# A nanobody against an IS66 transposase

The target is an IS66 family transposase from Acidiferrobacter sp., or possibly one domain of it.

Target sequence: CPPPSRCAMACRATPPAFDTVTSSCLAHARRKYVELTETFPEEVRFVLETLREVYITDARAHQEGLTPELRLLRHQAESAPRMAILEQWMRTQFEERRIEPNSTLGAAIRYMQKRWPELTLFLRVPGAPLDNNAKGF

Starting nanobody: QVQLQESGGGLVQPGGSLRLSCAASGTISRFSILGWYRQAPGKERELVASILDGRNTAYAESVEGRFTISRDNVKNTLYLQMNSLKPEDTAMYYCRDFNSNSWGQGTQVTVSS

In silico complex, binder last:
């Protein structure tokens, strides 16, 4: 199991199944929001439900035996619209002062914004995983 | 799951307007993304507009400035106001609740003289 804080570094010493550019782990981003459920239940629900659907799409594409290229197309059709709205929603929280930038939710949103290109790599690169490391479980 | 039913389609002249509605049989989560898709004959289904709430909307480039998506969480209804309609807008229009992955049966929009 990879260490949680190393999602951006997860490809060191891993097979070159995809670009060696560091890809961020959506699972790590997701955990930041799980910890906030009691404090920001509505915001957390939206974020977690959005990410859950992305993971469901990925699981189905793998279960169907899709090639890396076909999984990319599936994600572009199904996950990209969700991620686009999530990206806009994150900006709206700050632009409309719906959250305090220094709050724990503000920090979680800034983490996702800062790493957005890496977190959305699965929408651009065939075979890029949602999580950077294979799990042996 | 939520059942969705579209209405408001029809035949309209170029430059005209239509308002599509999508009624849900149950409560749609206010945290769910809703969207309108369209499919013209011989083409793939494409996303036309999506909405989380009034501030978080997105539009296909081909309809931006002409179409307005909105939702009424009290009535559990999604709308698409379509203005300045063009023949290229002719298609079957579908609503979708992204989180339940529910689709309506579609409503036909035909723009011709």
């Amino acid at each position: 199991c990879p260490p949680p804080s190393r999602c951006a570094m997860a490809c060191r010493a891993t097979p070159p199944a995809f670009d060696t550019v560091t890809s961020s782990c959506l699972a790590h981003a997701r955990r930041k929001y799980v910890e906030l459920t009691e404090t920001f239940p509505e915001e957390v629900r939206f974020v977690l439900e959005t990410l859950r659907e992305v993971y469901i799409t990925d699981a189905r594409a793998h279960q169907e035996g899709l090639t890396p290229e076909l999984r990319l197309l599936r994600h572009q059709a199904e996950s990209a619209p969700r991620m686009a709205i999530l990206e806009q929603w994150m900006r709206t929280q700050f632009e409309e002062r719906r959250i305090e930038p220094n709050s724990t939710l503000g920090a979680a949103i800034r983490y996702m914004q800062k790493r957005w290109p890496e977190l959305t790599l699965f929408l651009r690169v065939p075979g890029a995983p949602l999580d950077n490391n294979a799990k042996g479980f | 799951q939520v059942q969705l039913q579209e209405s408001g389609g029809g035949l309209v002249q170029p430059g005209g307007s239509l308002r599509l509605s999508c009624a849900a049989s149950g409560t749609i989560s206010r945290f769910s993304i809703l969207g309108w898709y369209r499919q013209a004959p011989g083409k793939e289904r494409e996303l036309v507009a999506s909405i989380l709430d009034g501030r978080n909307t997105a539009y296909a480039e081909s309809v931006e400035g002409r179409f307005t998506i909105s939702r009424d969480n009290v009535k559990n209804t999604l709308y698409l106001q379509m203005n300045s309609l063009k023949p290229e807008d002719t298609a079957m229009y579908y609503c979708r609740d992204f989180n339940s992955n529910s689709w309506g049966q579609g409503t036909q929009v035909t723009v011709s003289s």

The site is mostly helical, with hydrophobic F46, I85 and W89 among charged residues such as E42, E49, R82 and E96. Structures and shifts in binding are all computed predictions, unchecked by experiment.

Numbering is sequential along each chain. Names like F46 denote target residues, while "position" always means the binder. Each trial edits the best design so far, called the reference.

## CDR2 beside I85 and Q88

What happens with S to G at position 50, T to N at position 57 and A to T at position 58? The serine rests on I85, the threonine grazes I85 and Q88, and the alanine grazes I85.

The calculation favors the trio, which becomes the reference. Glycine keeps little contact, but position 57 gains a backbone hydrogen bond to Q88 and position 58 packs against I85. Either gain could contribute.

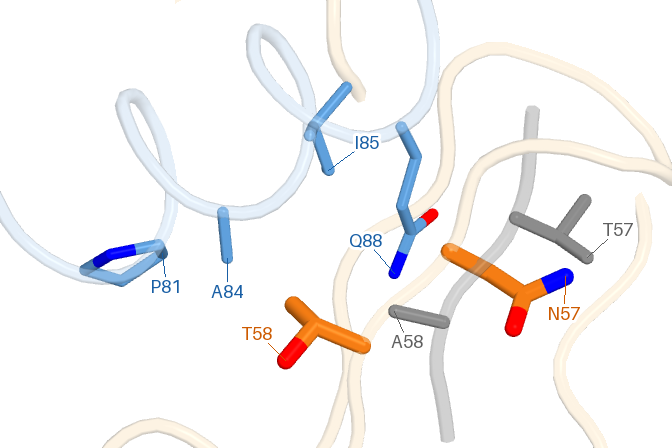
T to N at position 57 and A to T at position 58 near I85 and Q88, with old side chains gray, new ones orange and target residues blue. Each close-up shows one of several predicted models, with close polar atoms joined by dashes; the text goes by what most predictions agree on, which may be fewer bonds.

## The loops facing E42 and R82

How about R to P at position 30, D to E at position 53 and F to Y at position 98? The arginine forms a salt bridge with E42, and the aspartate brushes R98. The phenylalanine lies against P81 and R82, with a backbone hydrogen bond to R82.

This set is strongly disfavored and dropped. No reliable binding geometry emerges, so the missing salt bridge and proline's rigidity are only suspects.

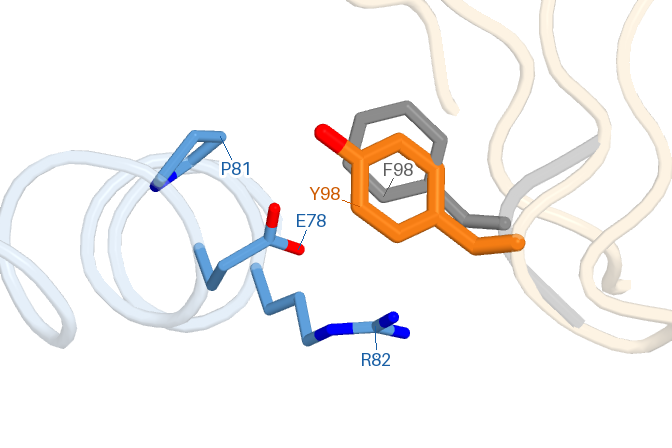
F to Y at position 98, overlaid on the reference pose near E78, P81 and R82.

What does F to T at position 98 do alone, replacing the ring against P81 and R82?

The calculation strongly disfavors it, and phenylalanine stays. Threonine only skims E49, R52, E53 and R82, while the arginine at position 96 switches its salt bridge from E78 to E53. A short, branched side chain probably cannot cover R82.

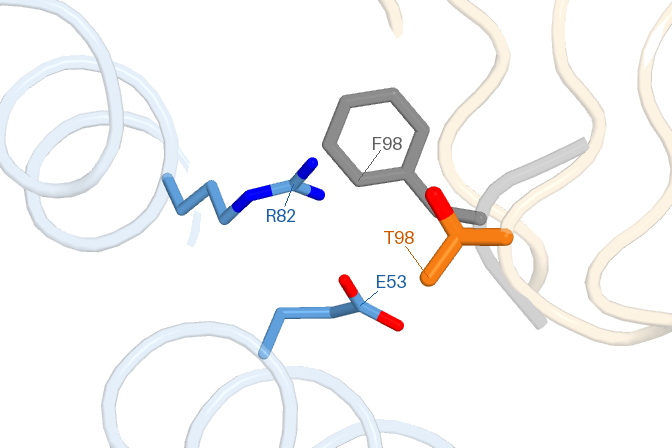
F to T at position 98 near E53 and R82, with the old binder overlaid on the new pose.

## CDR2 along I85, W89 and E96

Does T to V at position 58 matter, where threonine already sits against I85?

Valine is favored and carried forward. It keeps that contact and has nearly the same shape, with a methyl replacing the hydroxyl. A wholly nonpolar side chain likely suits isoleucine better, since burying a hydroxyl costs hydrogen bonds with water.

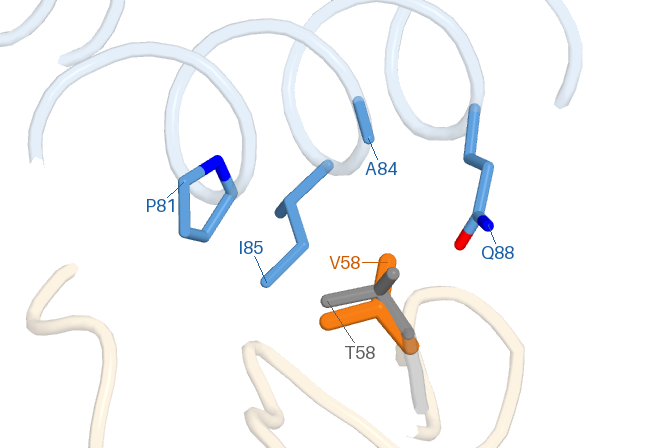
T to V at position 58 near P81, A84, I85 and Q88.

What follows from L to W at position 52, R to N at position 55 and R to Q at position 96? The leucine touches F46, I85 and W89. Position 55 pairs with E95 and E96, and position 96 pairs with E78 while near the like-charged R82.

The variant is heavily disfavored and discarded, with no dependable placement on the target. Tryptophan may be too bulky, and neutral amides cannot preserve the salt bridges.

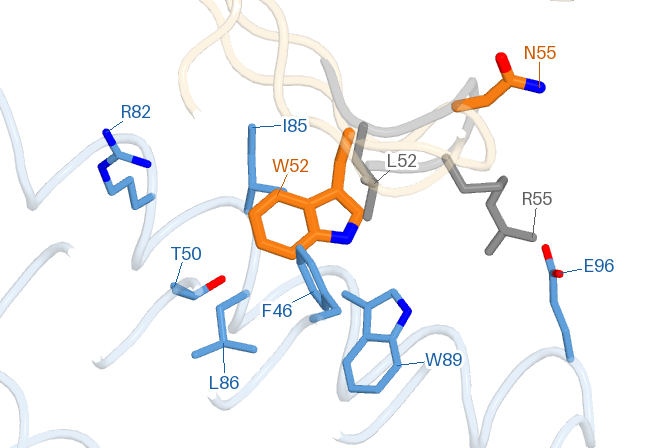
L to W at position 52 and R to N at position 55, overlaid on the reference pose near F46, W89 and E96.

And N to A at position 56 with F to M at position 98? The asparagine contacts Q88 and W89 and hydrogen-bonds to T92 and the W89 backbone. The phenylalanine lies against R82.

The calculation favors the pair, making it the reference. Alanine keeps only the Q88 contact, methionine preserves the packing and backbone bond with R82, and position 55 now touches T92. The lost hydrogen bonds may have added little, though neither edit can be credited alone.

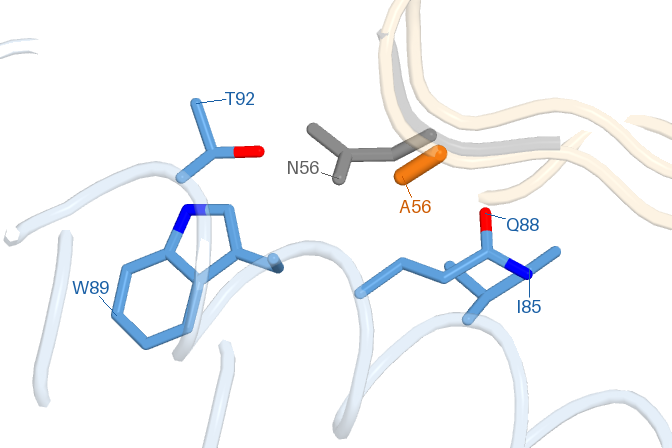
N to A at position 56 near Q88, W89 and T92.

## Around F46 and E49

What comes of G to N at position 50 and N to G at position 99? The existing glycine scarcely reaches I85, and the existing asparagine hydrogen-bonds to E49.

Both are dropped, as the pair is strongly disfavored. The complex cannot be modelled confidently, but crowding at position 50 or losing the E49 bond might be responsible.

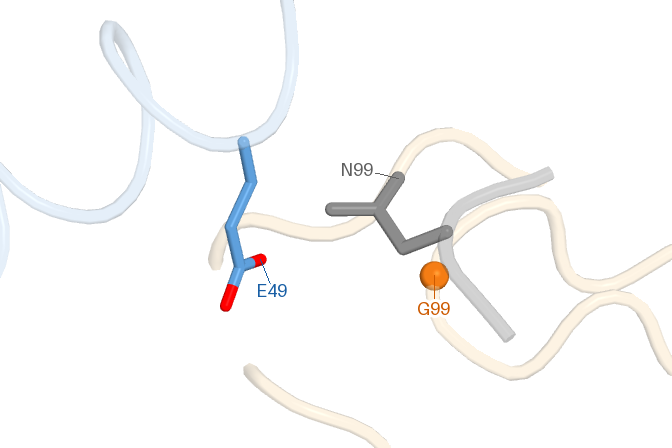
N to G at position 99, overlaid on the reference pose near E49.

How do I to L at position 33 and N to H at position 99 fare? The isoleucine nestles against F46 and I85, while the asparagine bonds to E49.

They are disfavored by a wide margin, so the reference stands. There is no trustworthy structure to explain why, though even chemically similar replacements can have unsuitable shapes.

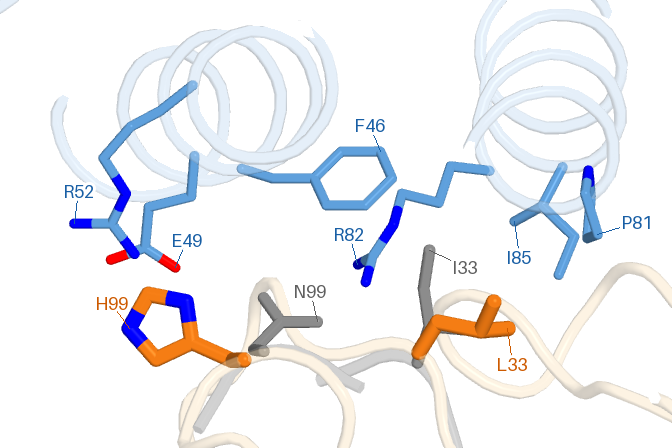
I to L at position 33 and N to H at position 99, overlaid on the reference pose near F46, E49 and I85.

What about R to E at position 30, F to P at position 31 and L to Q at position 52? The arginine pairs with E42, the phenylalanine covers E42, F46 and W89, and the leucine meets F46, I85 and W89.

The calculation sharply disfavors this set, which is left behind. Its geometry is uncertain, but glutamate could repel E42, and the other edits probably weaken hydrophobic packing.

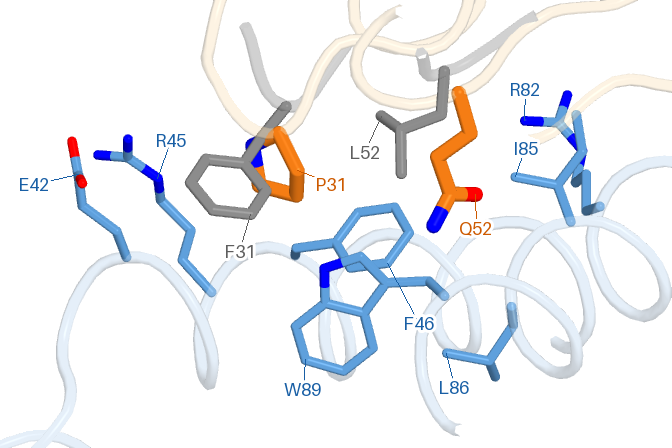
F to P at position 31 and L to Q at position 52, overlaid on the reference pose near E42, F46 and W89.

## The stretch from P81 to R98

What results from A to L at position 56, V to F at position 58 and N to L at position 99? The old residues touch Q88, I85 and E49, respectively.

The combination is strongly disfavored and not kept. Position 56 adds W89, position 58 moves from I85 to P81 and A84, and position 99 meets E49 without a hydrogen bond. Position 31 loses W89 and position 33 loses F46, suggesting that added bulk disturbs CDR1's fit.

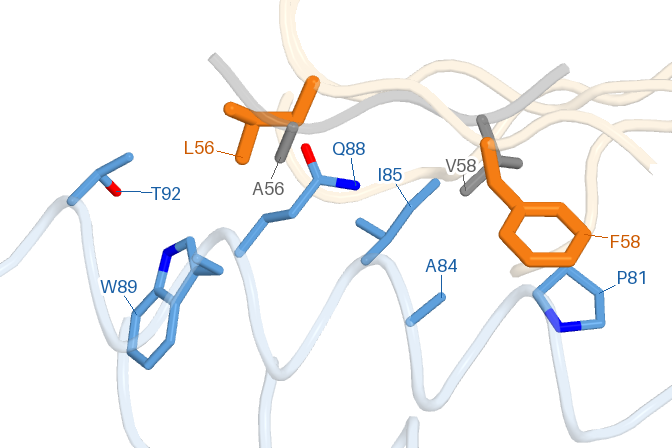
A to L at position 56 and V to F at position 58 near P81, A84, I85, Q88 and W89.

Does D to E at position 53 matter by itself, when the aspartate only brushes R98?

It is disfavored, so aspartate remains. Glutamate finds no lasting partner, and position 55 loses T92. The longer side chain may unsettle the loop despite its identical charge.

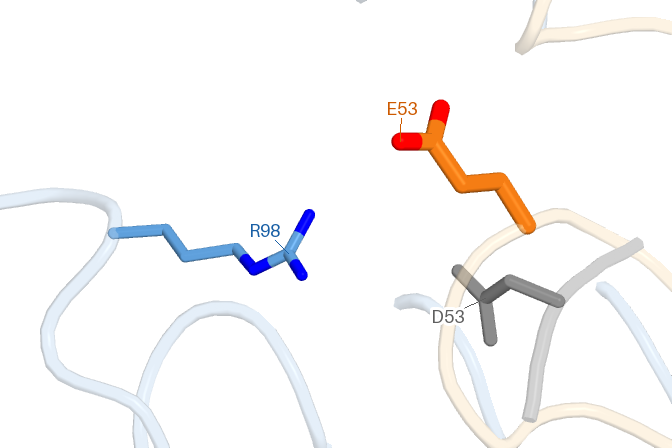
D to E at position 53 near R98.

Where do L to I at position 52, R to Y at position 55 and A to D at position 56 lead? The leucine spans F46, I85 and W89, the arginine touches T92 and pairs with E95 and E96, and the alanine meets Q88.

The calculation heavily disfavors them, and the reference holds. Isoleucine retains only I85, tyrosine lies on Q88 and W89, and position 56 adds a backbone bond to Q88. The binder shifts, and CDR1 loses contacts with E42 and F46. Lost salt bridges and packing likely outweigh the gains.

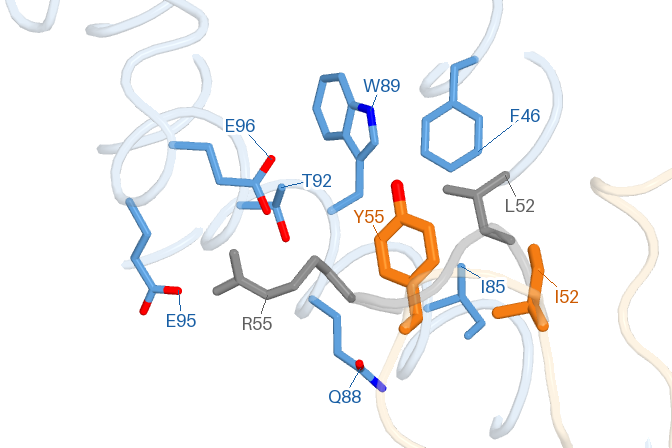
L to I at position 52 and R to Y at position 55 near F46, I85, W89, E95 and E96.

What is the effect of G to S at position 50, G to P at position 54 and N to T at position 57? Position 50 grazes I85, position 54 has no stable contact, and position 57 makes a backbone bond to Q88.

The calculation is essentially indifferent, and the reference is retained. Serine skims P81 and I85, proline finds no steady partner, and threonine keeps the Q88 bond, which apparently does not require asparagine.

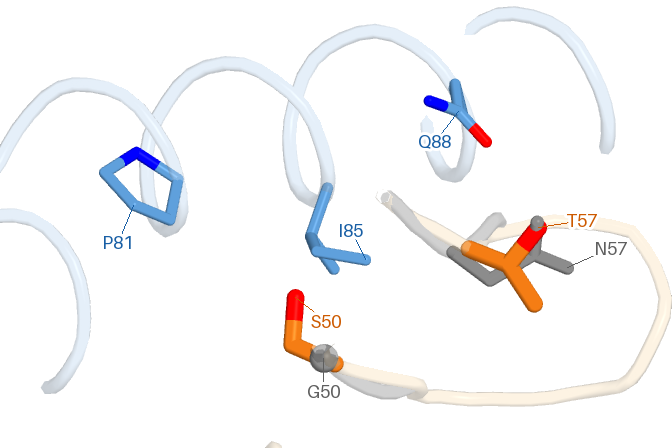
G to S at position 50 and N to T at position 57 near P81, I85 and Q88.

## The F46, I85 and W89 patch

How does the design respond to L to V at position 52, R to L at position 55 and V to F at position 58? Position 52 touches all three patch residues, position 55 pairs with E95 and E96, and position 58 rests on I85.

These edits are strongly disfavored and set aside. Valine reaches only F46, leucine contacts F46 and makes a backbone bond to W89, and phenylalanine covers A84, I85 and Q88. The new contacts probably cannot repay the lost salt bridges and thinner packing at position 52.

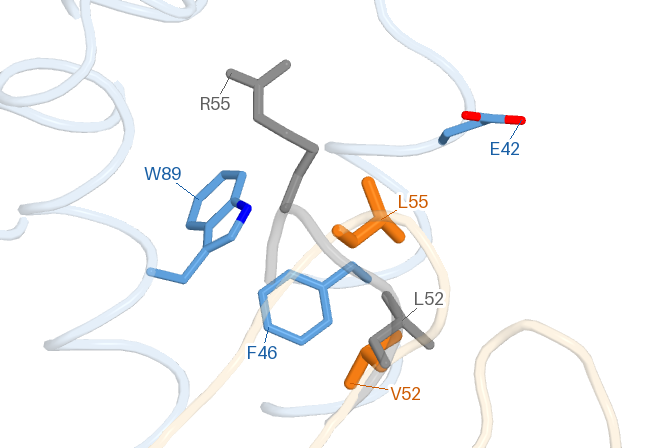
L to V at position 52 and R to L at position 55 near E42, F46 and W89, with the old binder overlaid on the new pose.

What of F to Y at position 31, I to E at position 33 and V to F at position 58? The phenylalanine contacts E42, F46 and W89, the isoleucine F46 and I85, and the valine I85.

The calculation disfavors this variant by a large margin, and it is dropped. No convincing complex emerges, though placing a charge against the hydrophobic patch is a plausible cost.

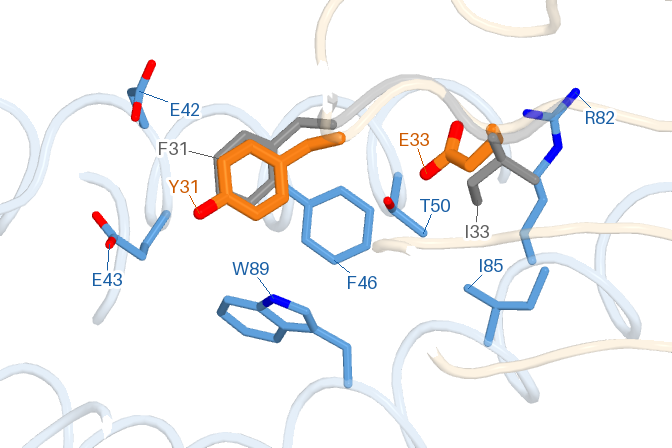
F to Y at position 31 and I to E at position 33, overlaid on the reference pose near E42, F46, I85 and W89.

## The whole interface

The best design, strongly favored over the start by the calculation, carries G at position 50, A at 56, N at 57, V at 58 and M at 98.

Final nanobody: QVQLQESGGGLVQPGGSLRLSCAASGTISRFSILGWYRQAPGKERELVAGILDGRANVYAESVEGRFTISRDNVKNTLYLQMNSLKPEDTAMYYCRDMNSNSWGQGTQVTVSS

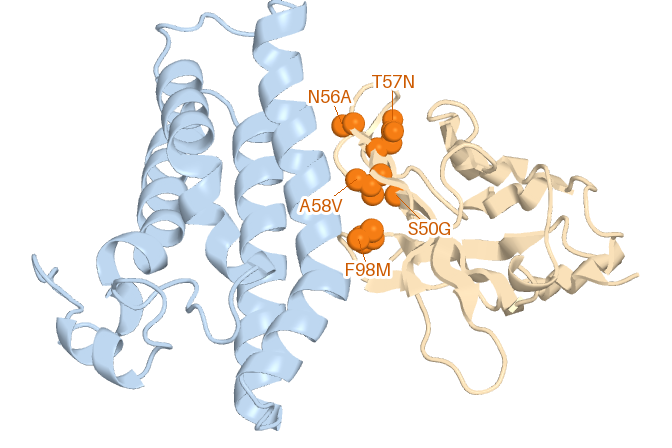
The final complex, with the target pale blue, the binder pale orange and side chains that differ from the start as orange spheres.

The predictions favor hydrophobic cover for F46, I85 and W89, supplied by F at position 31, I at 33, L at 52 and V at 58. Around it, arginines at positions 30, 55 and 96 pair with target glutamates, and asparagines at positions 99 and 101 hydrogen-bond to E49 and E53. Position 98 suits a sizeable nonpolar side chain against R82, and alanine suffices at position 56.

Single edits argue against threonine at positions 58 and 98 and glutamate at position 53. Combined edits suggest, less certainly, avoiding polar residues on the hydrophobic patch, proline in CDR1, an aromatic ring at position 58 and removal of the salt-bridging arginines.